The target was the CRISPR-associated endoribonuclease Cas2 from Bifidobacterium.

Target sequence: MSDEKRSYLVAYDINDDRRRDHVAKILRCYGERLQYSVFFLRIRPAKMLVVQNLIEVEIDGSTDSVVVCFLGKEEQAREGMSFLGRREYSDLTIPTVI

Starting binder sequence: SKEALKEEAKRLFREVIDLLQNANESASDVADTDSEEAYALYRKGSEEDFKEAIEILKKAREELRAQ

The two are predicted to dock like this:
């Protein structure tokens, strides 16, 4: 059960350029960028714990903030996402298994 | 010093992340397990904990390089 992929939205507000770049690099390994500071991840829950721990190493807890929103199974997340403006769902690449 | 070891551990976490971008699933799963172990030690934060985390991360790096 915990081996099946789930979808997560991760958004961050990090003012430091170096820390921000490192957090983005982590998230690019496990998911796809939706917005400048927003990523969509489709990974096993155990991998999500790894991602959160890696982010914890990089951030400064006194100034940085990161929100992780659980979206459920892939189909539920896909049906629940709406894109307004120039972005379309077809612009997303499907992450390979990591 | 303890601060130097902490910074070395952080650098190694970053090296492992750089290598994961091109890793296959099997190598990625092994590295994730090692990263989790290293993070648990890193969070404890003693000098010996940082040394042990560094050794685990070096192992993960070498395994990723070998894939």
């Amino acid at each position: 059960m915990s081996d099946e992929k789930r979808s997560y939205l991760v958004a961050y507000d990090i003012n430091d350029d170096r820390r921000r770049d490192h957090v983005a690099k982590i998230l690019r390994c496990y998911g796809e960028r939706l917005q400048y500071s927003v990523f969509f991840l489709r990974i096993r829950p155990a991998k999500m714990l790894v991602v959160q721990n890696l982010i914890e190493v990089e951030i400064d807890g006194s100034t940085d903030s990161v929100v992780v929103c659980f979206l459920g199974k892939e189909e539920q997340a896909r049906e629940g996402m709406s894109f307004l403006g120039r972005r379309e769902y077809s612009d997303l690449t499907i992450p390979t298994v990591i | 010093s303890k601060e130097a070891l902490k910074e070395e551990a952080k650098r190694l976490f970053r090296e492992v992340i750089d290598l994961l971008q091109n890793a296959n699933e099997s190598a990625s799963d092994v590295a994730d397990t090692d990263s989790e172990e290293a993070y648990a030690l890193y969070r404890k934060g003693s000098e010996e904990d940082f040394k042990e985390a560094i050794e685990i991360l070096k192992k993960a790096r070498e395994e990723l390089r070998a894939q």

All structures and changes in binding were computational predictions, and none was checked by experiment.

The first design made the substitution K10→I in binder helix 1, where the lysine lay against target V57. Predicted binding was much weaker, and the starting sequence remained the incumbent, or best design so far. The variant could not be placed reliably on the target, so its contacts offered no explanation.

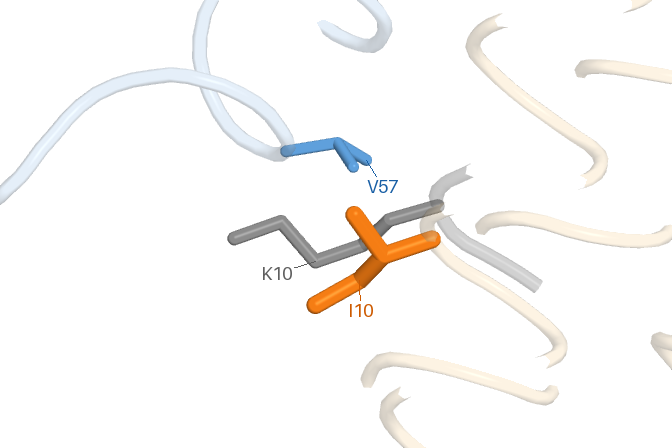
K10→I beside target V57, with the old side chain in gray, the new one in orange and target residues in blue. These views use one predicted model apiece and draw its polar contacts as dashes; a bond that most other predictions lack is treated as absent in the text.

R14→Y, also in helix 1, replaced an arginine that hydrogen-bonded to target H22 and formed a salt bridge with target E58, while lying near the like charge of target R18. The substitution was predicted to weaken binding greatly. No dependable bound structure emerged, but neutral tyrosine could not have kept the salt bridge.

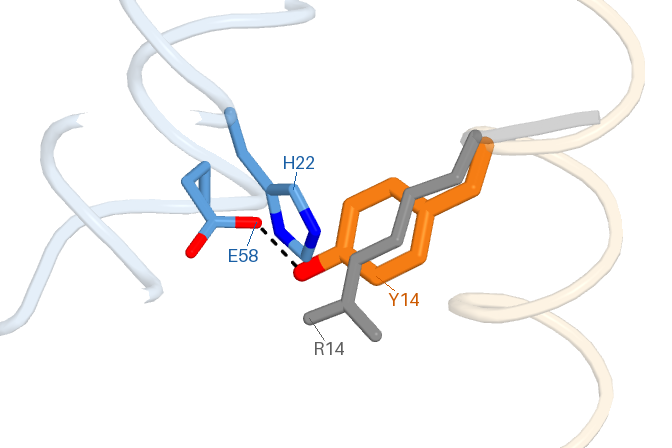
R14→Y with target H22 and E58.

In helix 2, D32→A removed a carboxylate that paired with target K47 and hydrogen-bonded to target Y30; the aspartate also touched target V50. This design was far inferior by the score. Its placement was uncertain, and alanine's inability to make either polar interaction was a plausible cause.

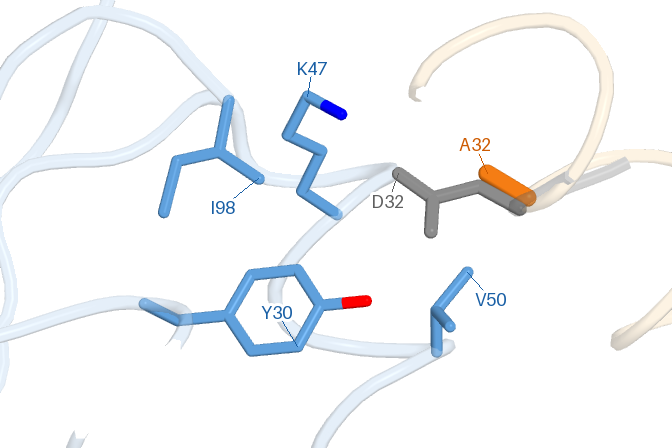
D32→A laid onto the earlier design's pose, with target Y30, K47, V50 and I98.

R14→Q put a neutral amide in place of the arginine that engaged target H22 and E58. Predicted binding was weaker. The complex was too uncertain to assign contacts, although the result suggested that hydrogen-bonding capacity alone could not replace arginine.

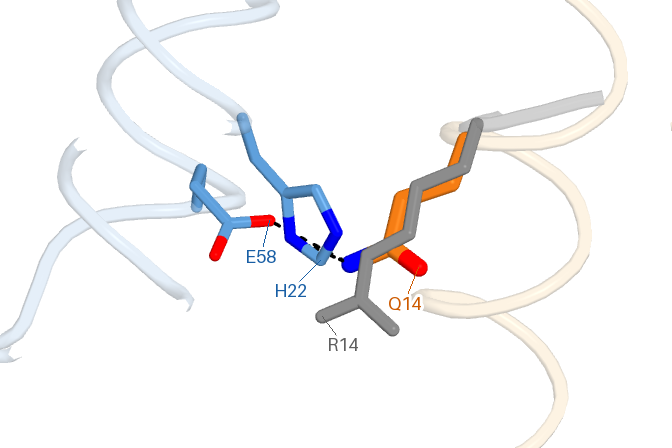
R14→Q near target H22 and E58.

R14→S exchanged the same partner of target H22 and E58 for a small polar residue. The design was inferior by the score. Serine only grazed H22 and left E58 untouched, apparently lacking the necessary reach and charge.

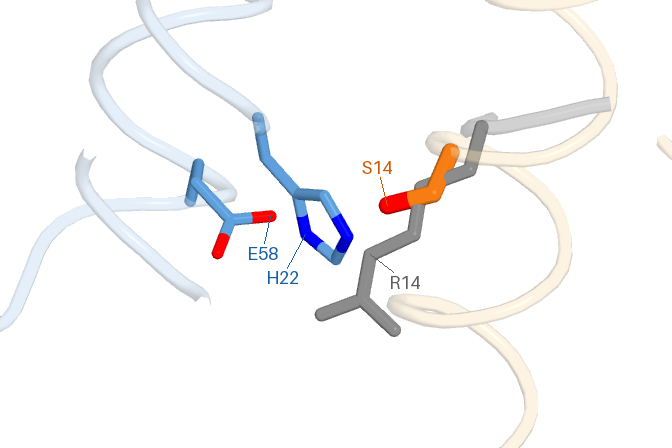
R14→S alongside target H22 and E58.

R14→W introduced a large aromatic group where the arginine met target H22 and E58. It was predicted to weaken binding sharply. No reliable binding arrangement was found; added bulk presumably could not compensate for the missing charge pair.

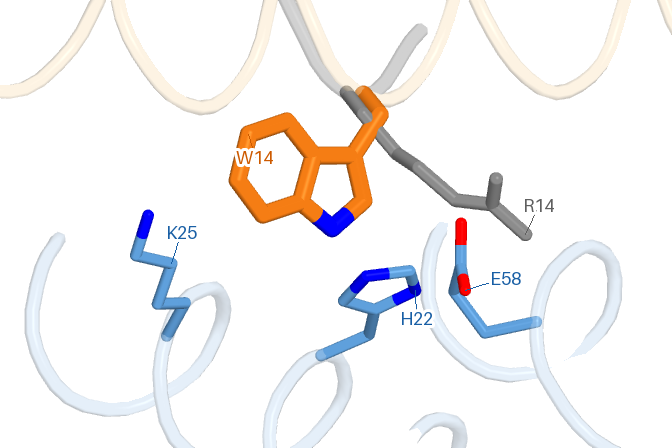
R14→W with target H22, K25 and E58.

Y39→M replaced a helix 2 tyrosine that rested on target N53, E56 and V57. Predicted binding was far weaker. The variant's position was unresolved, but flexible methionine may have been a poor substitute for a broad, rigid ring.

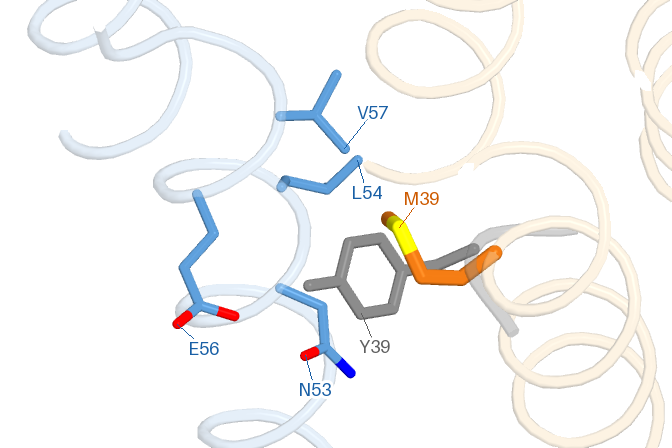
Y39→M near target N53, L54, E56 and V57.

I17→V shortened a helix 1 side chain nestled against target K25, I26 and L54. This substitution was predicted to strengthen binding greatly, and the design became the incumbent. Valine touched the same residues, so the contacts did not explain the gain. The smaller branched side chain may have fitted more comfortably.

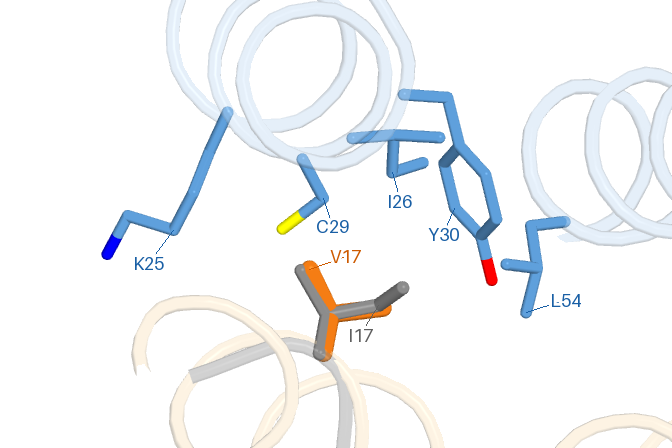
I17→V among target K25, I26, C29, Y30 and L54.

With binder V17 carried forward, R14→Y was tried again, removing the arginine's bonds to target H22 and E58. The design was far inferior to the incumbent by the score. Tyrosine lay against target H22 and K25 but made neither polar interaction, and binder V17 lost contact with K25. As with the other replacements here, losing the salt bridge probably contributed.

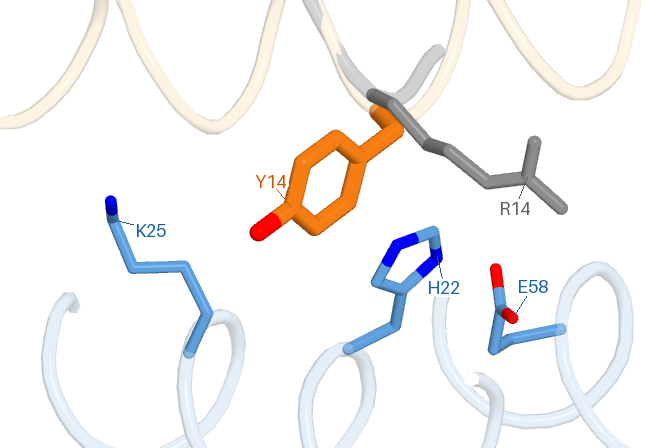
R14→Y beside target H22, K25 and E58.

D32→T replaced the aspartate that bonded to target Y30 and K47 and touched target V50. Predicted binding was much weaker. Threonine contacted K47 and V50 without the salt bridge or hydrogen bond, suggesting that a hydroxyl could not stand in for the carboxylate.

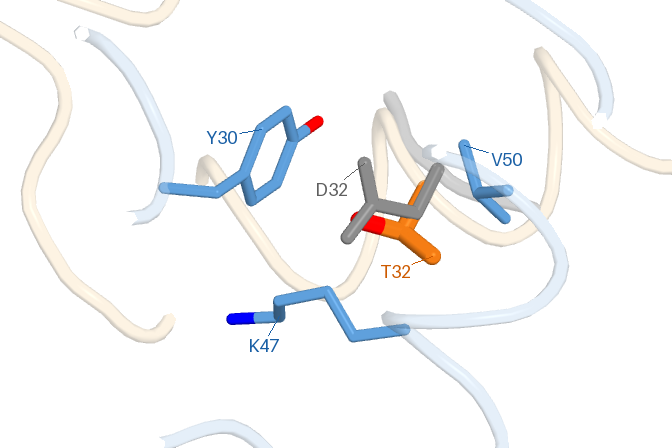
D32→T with target Y30, K47 and V50.

D32→V placed a nonpolar side chain at the same site facing target Y30, K47 and V50. It was predicted to weaken binding greatly. Valine retained only the V50 contact. Binder Y39 gained a hydrogen bond to target E56, but binder E36 lost one to target N53, and binder V17 parted from target K25. Alanine, threonine and valine all lacked the negative charge, a likely common cause.

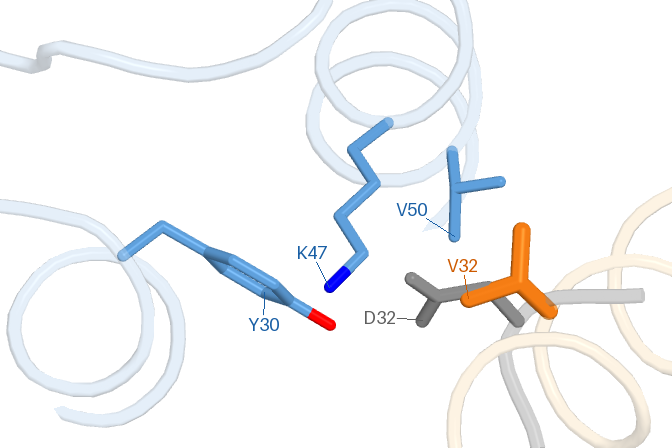
D32→V near target Y30, K47 and V50.

K10→R preserved the positive charge of the lysine lying against target V57. Predicted binding was essentially unchanged, and the incumbent kept its lysine. Arginine maintained the contact and added hydrogen bonds to the target backbone at V57 and E58. The cost of desolvating and ordering the side chain may have offset those bonds.

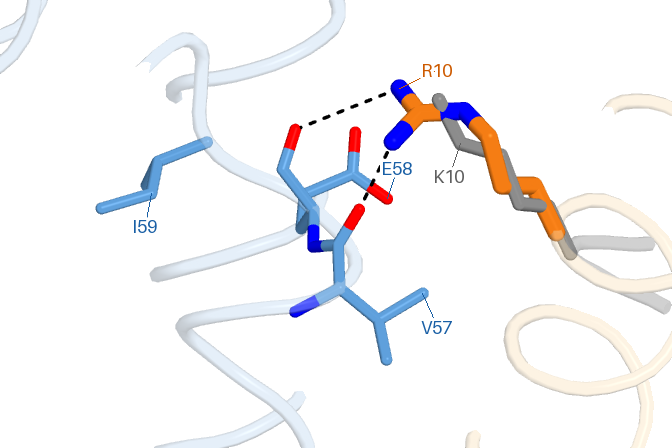
K10→R with target V57, E58 and I59.

F13→V removed a helix 1 ring that covered target L54 and V57. By the score, this design was far inferior. Valine reached only V57, the binder shifted, and its E36 lost contact with target V50. The larger phenylalanine probably seated the helix by spanning this hydrophobic patch.

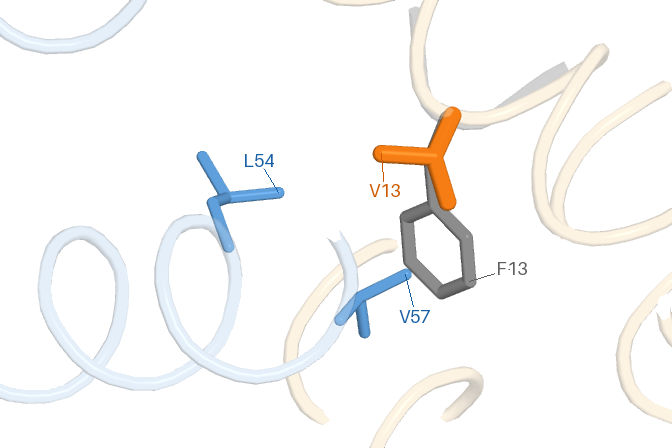
F13→V beside target L54 and V57.

E63→H changed a helix 3 glutamate that had no persistent contact with the target. Predicted binding was stronger, and H63 joined V17 in the incumbent. Histidine likewise made no lasting contact, while binder E36 lost its interactions with target V50 and N53. These changes did not account for the gain, although an indirect effect of removing a negative charge was possible.

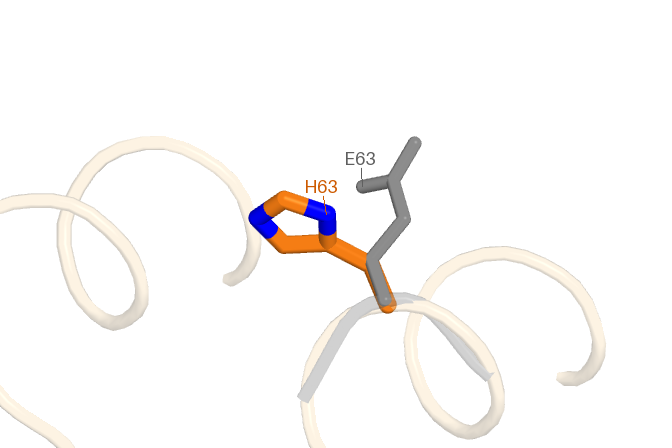
E63→H, with no target residue close enough to be drawn.

Q21→P replaced a helix 1 glutamine that leaned on target K25 in the incumbent. The substitution was predicted to weaken binding. Proline only brushed target C29, and the binder moved: its L20 met target C29 and Y30, and its E36 met target V50. Meanwhile, packing was lost between binder R14 and target E58, and between binder D32 and target Y30. Proline, which lacks a backbone amide hydrogen, may have distorted the helix.

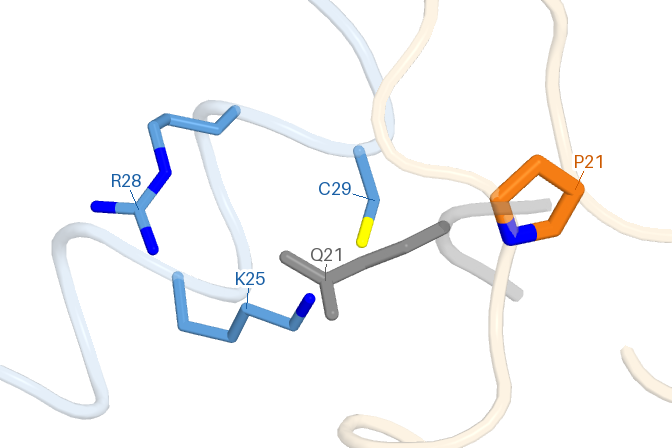
Q21→P near target K25, R28 and C29.

S35→L enlarged a helix 2 residue that scarcely reached target V50. This design was superior by the score and became the incumbent. Both the leucine and binder E36 now rested against V50, while binder D32 lost its hydrogen bond and packing with target Y30. Better coverage of nonpolar surface probably outweighed that loss.

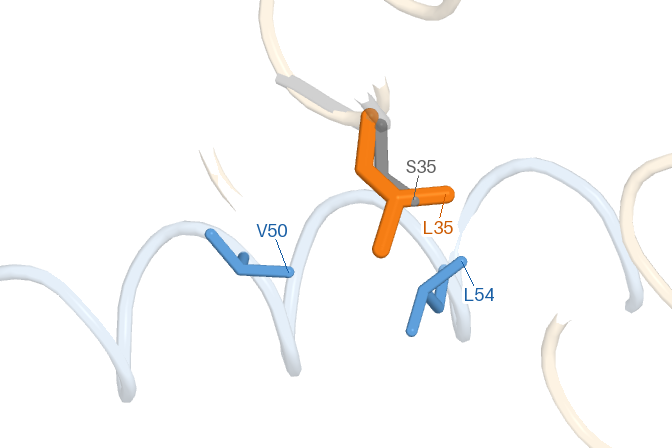
S35→L with target V50 and L54.

D18→Y replaced a helix 1 aspartate that formed a salt bridge with target K25. Predicted binding was about the same, and the substitution was not retained. Tyrosine found no consistent partner, and binder V17 lost contact with K25. The salt bridge therefore appeared to contribute little net benefit.

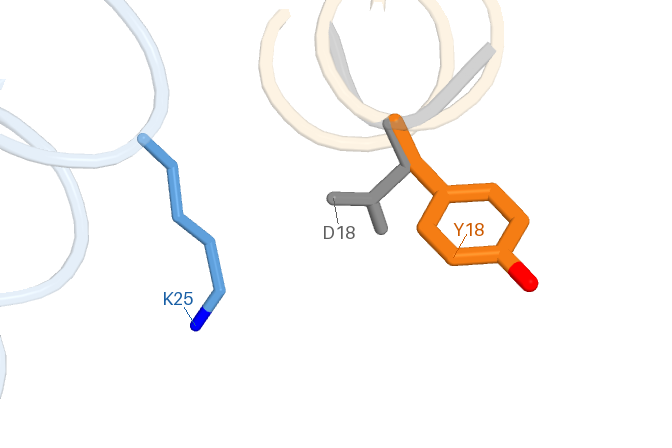
D18→Y beside target K25.

The best design overall combined I17→V, S35→L and E63→H. Its predicted binding was much stronger than that of the starting binder, and its interface was modelled with confidence.

Final binder sequence: SKEALKEEAKRLFREVVDLLQNANESASDVADTDLEEAYALYRKGSEEDFKEAIEILKKAREHLRAQ

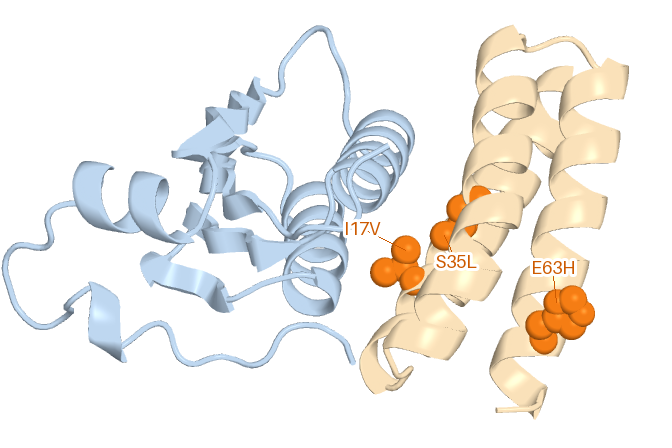
The whole final complex, with the target in pale blue, the binder in pale orange and side chains that differ from the start as orange spheres.

The predictions favored a binder whose first two helices covered the target's nonpolar surface with side chains of suitable size. These were phenylalanine at position 13 against target L54 and V57, compact valine at 17 against target K25, I26 and L54, leucine at 35 against target V50, and tyrosine at 39 across target N53, E56 and V57. Either lysine or arginine served at position 10 beside target V57. Away from the interface, histidine was preferred to glutamate at 63 for unclear reasons.

Among charged contacts, the predictions favored keeping binder R14 opposite target H22 and E58, and binder D32 opposite target K47. The bonds from binder D32 to target Y30 and from binder D18 to target K25 appeared dispensable. Binder E25, S28 and D29 supplied further polar contacts around target R44 and K47, and binder E36 and Y42 added packing, but these positions were not varied. The changes to avoid, by these predictions, were neutral residues at 32 or 14 (especially aromatics at 14), loss of the rings at 13 and 39, isoleucine at 10 and proline at 21.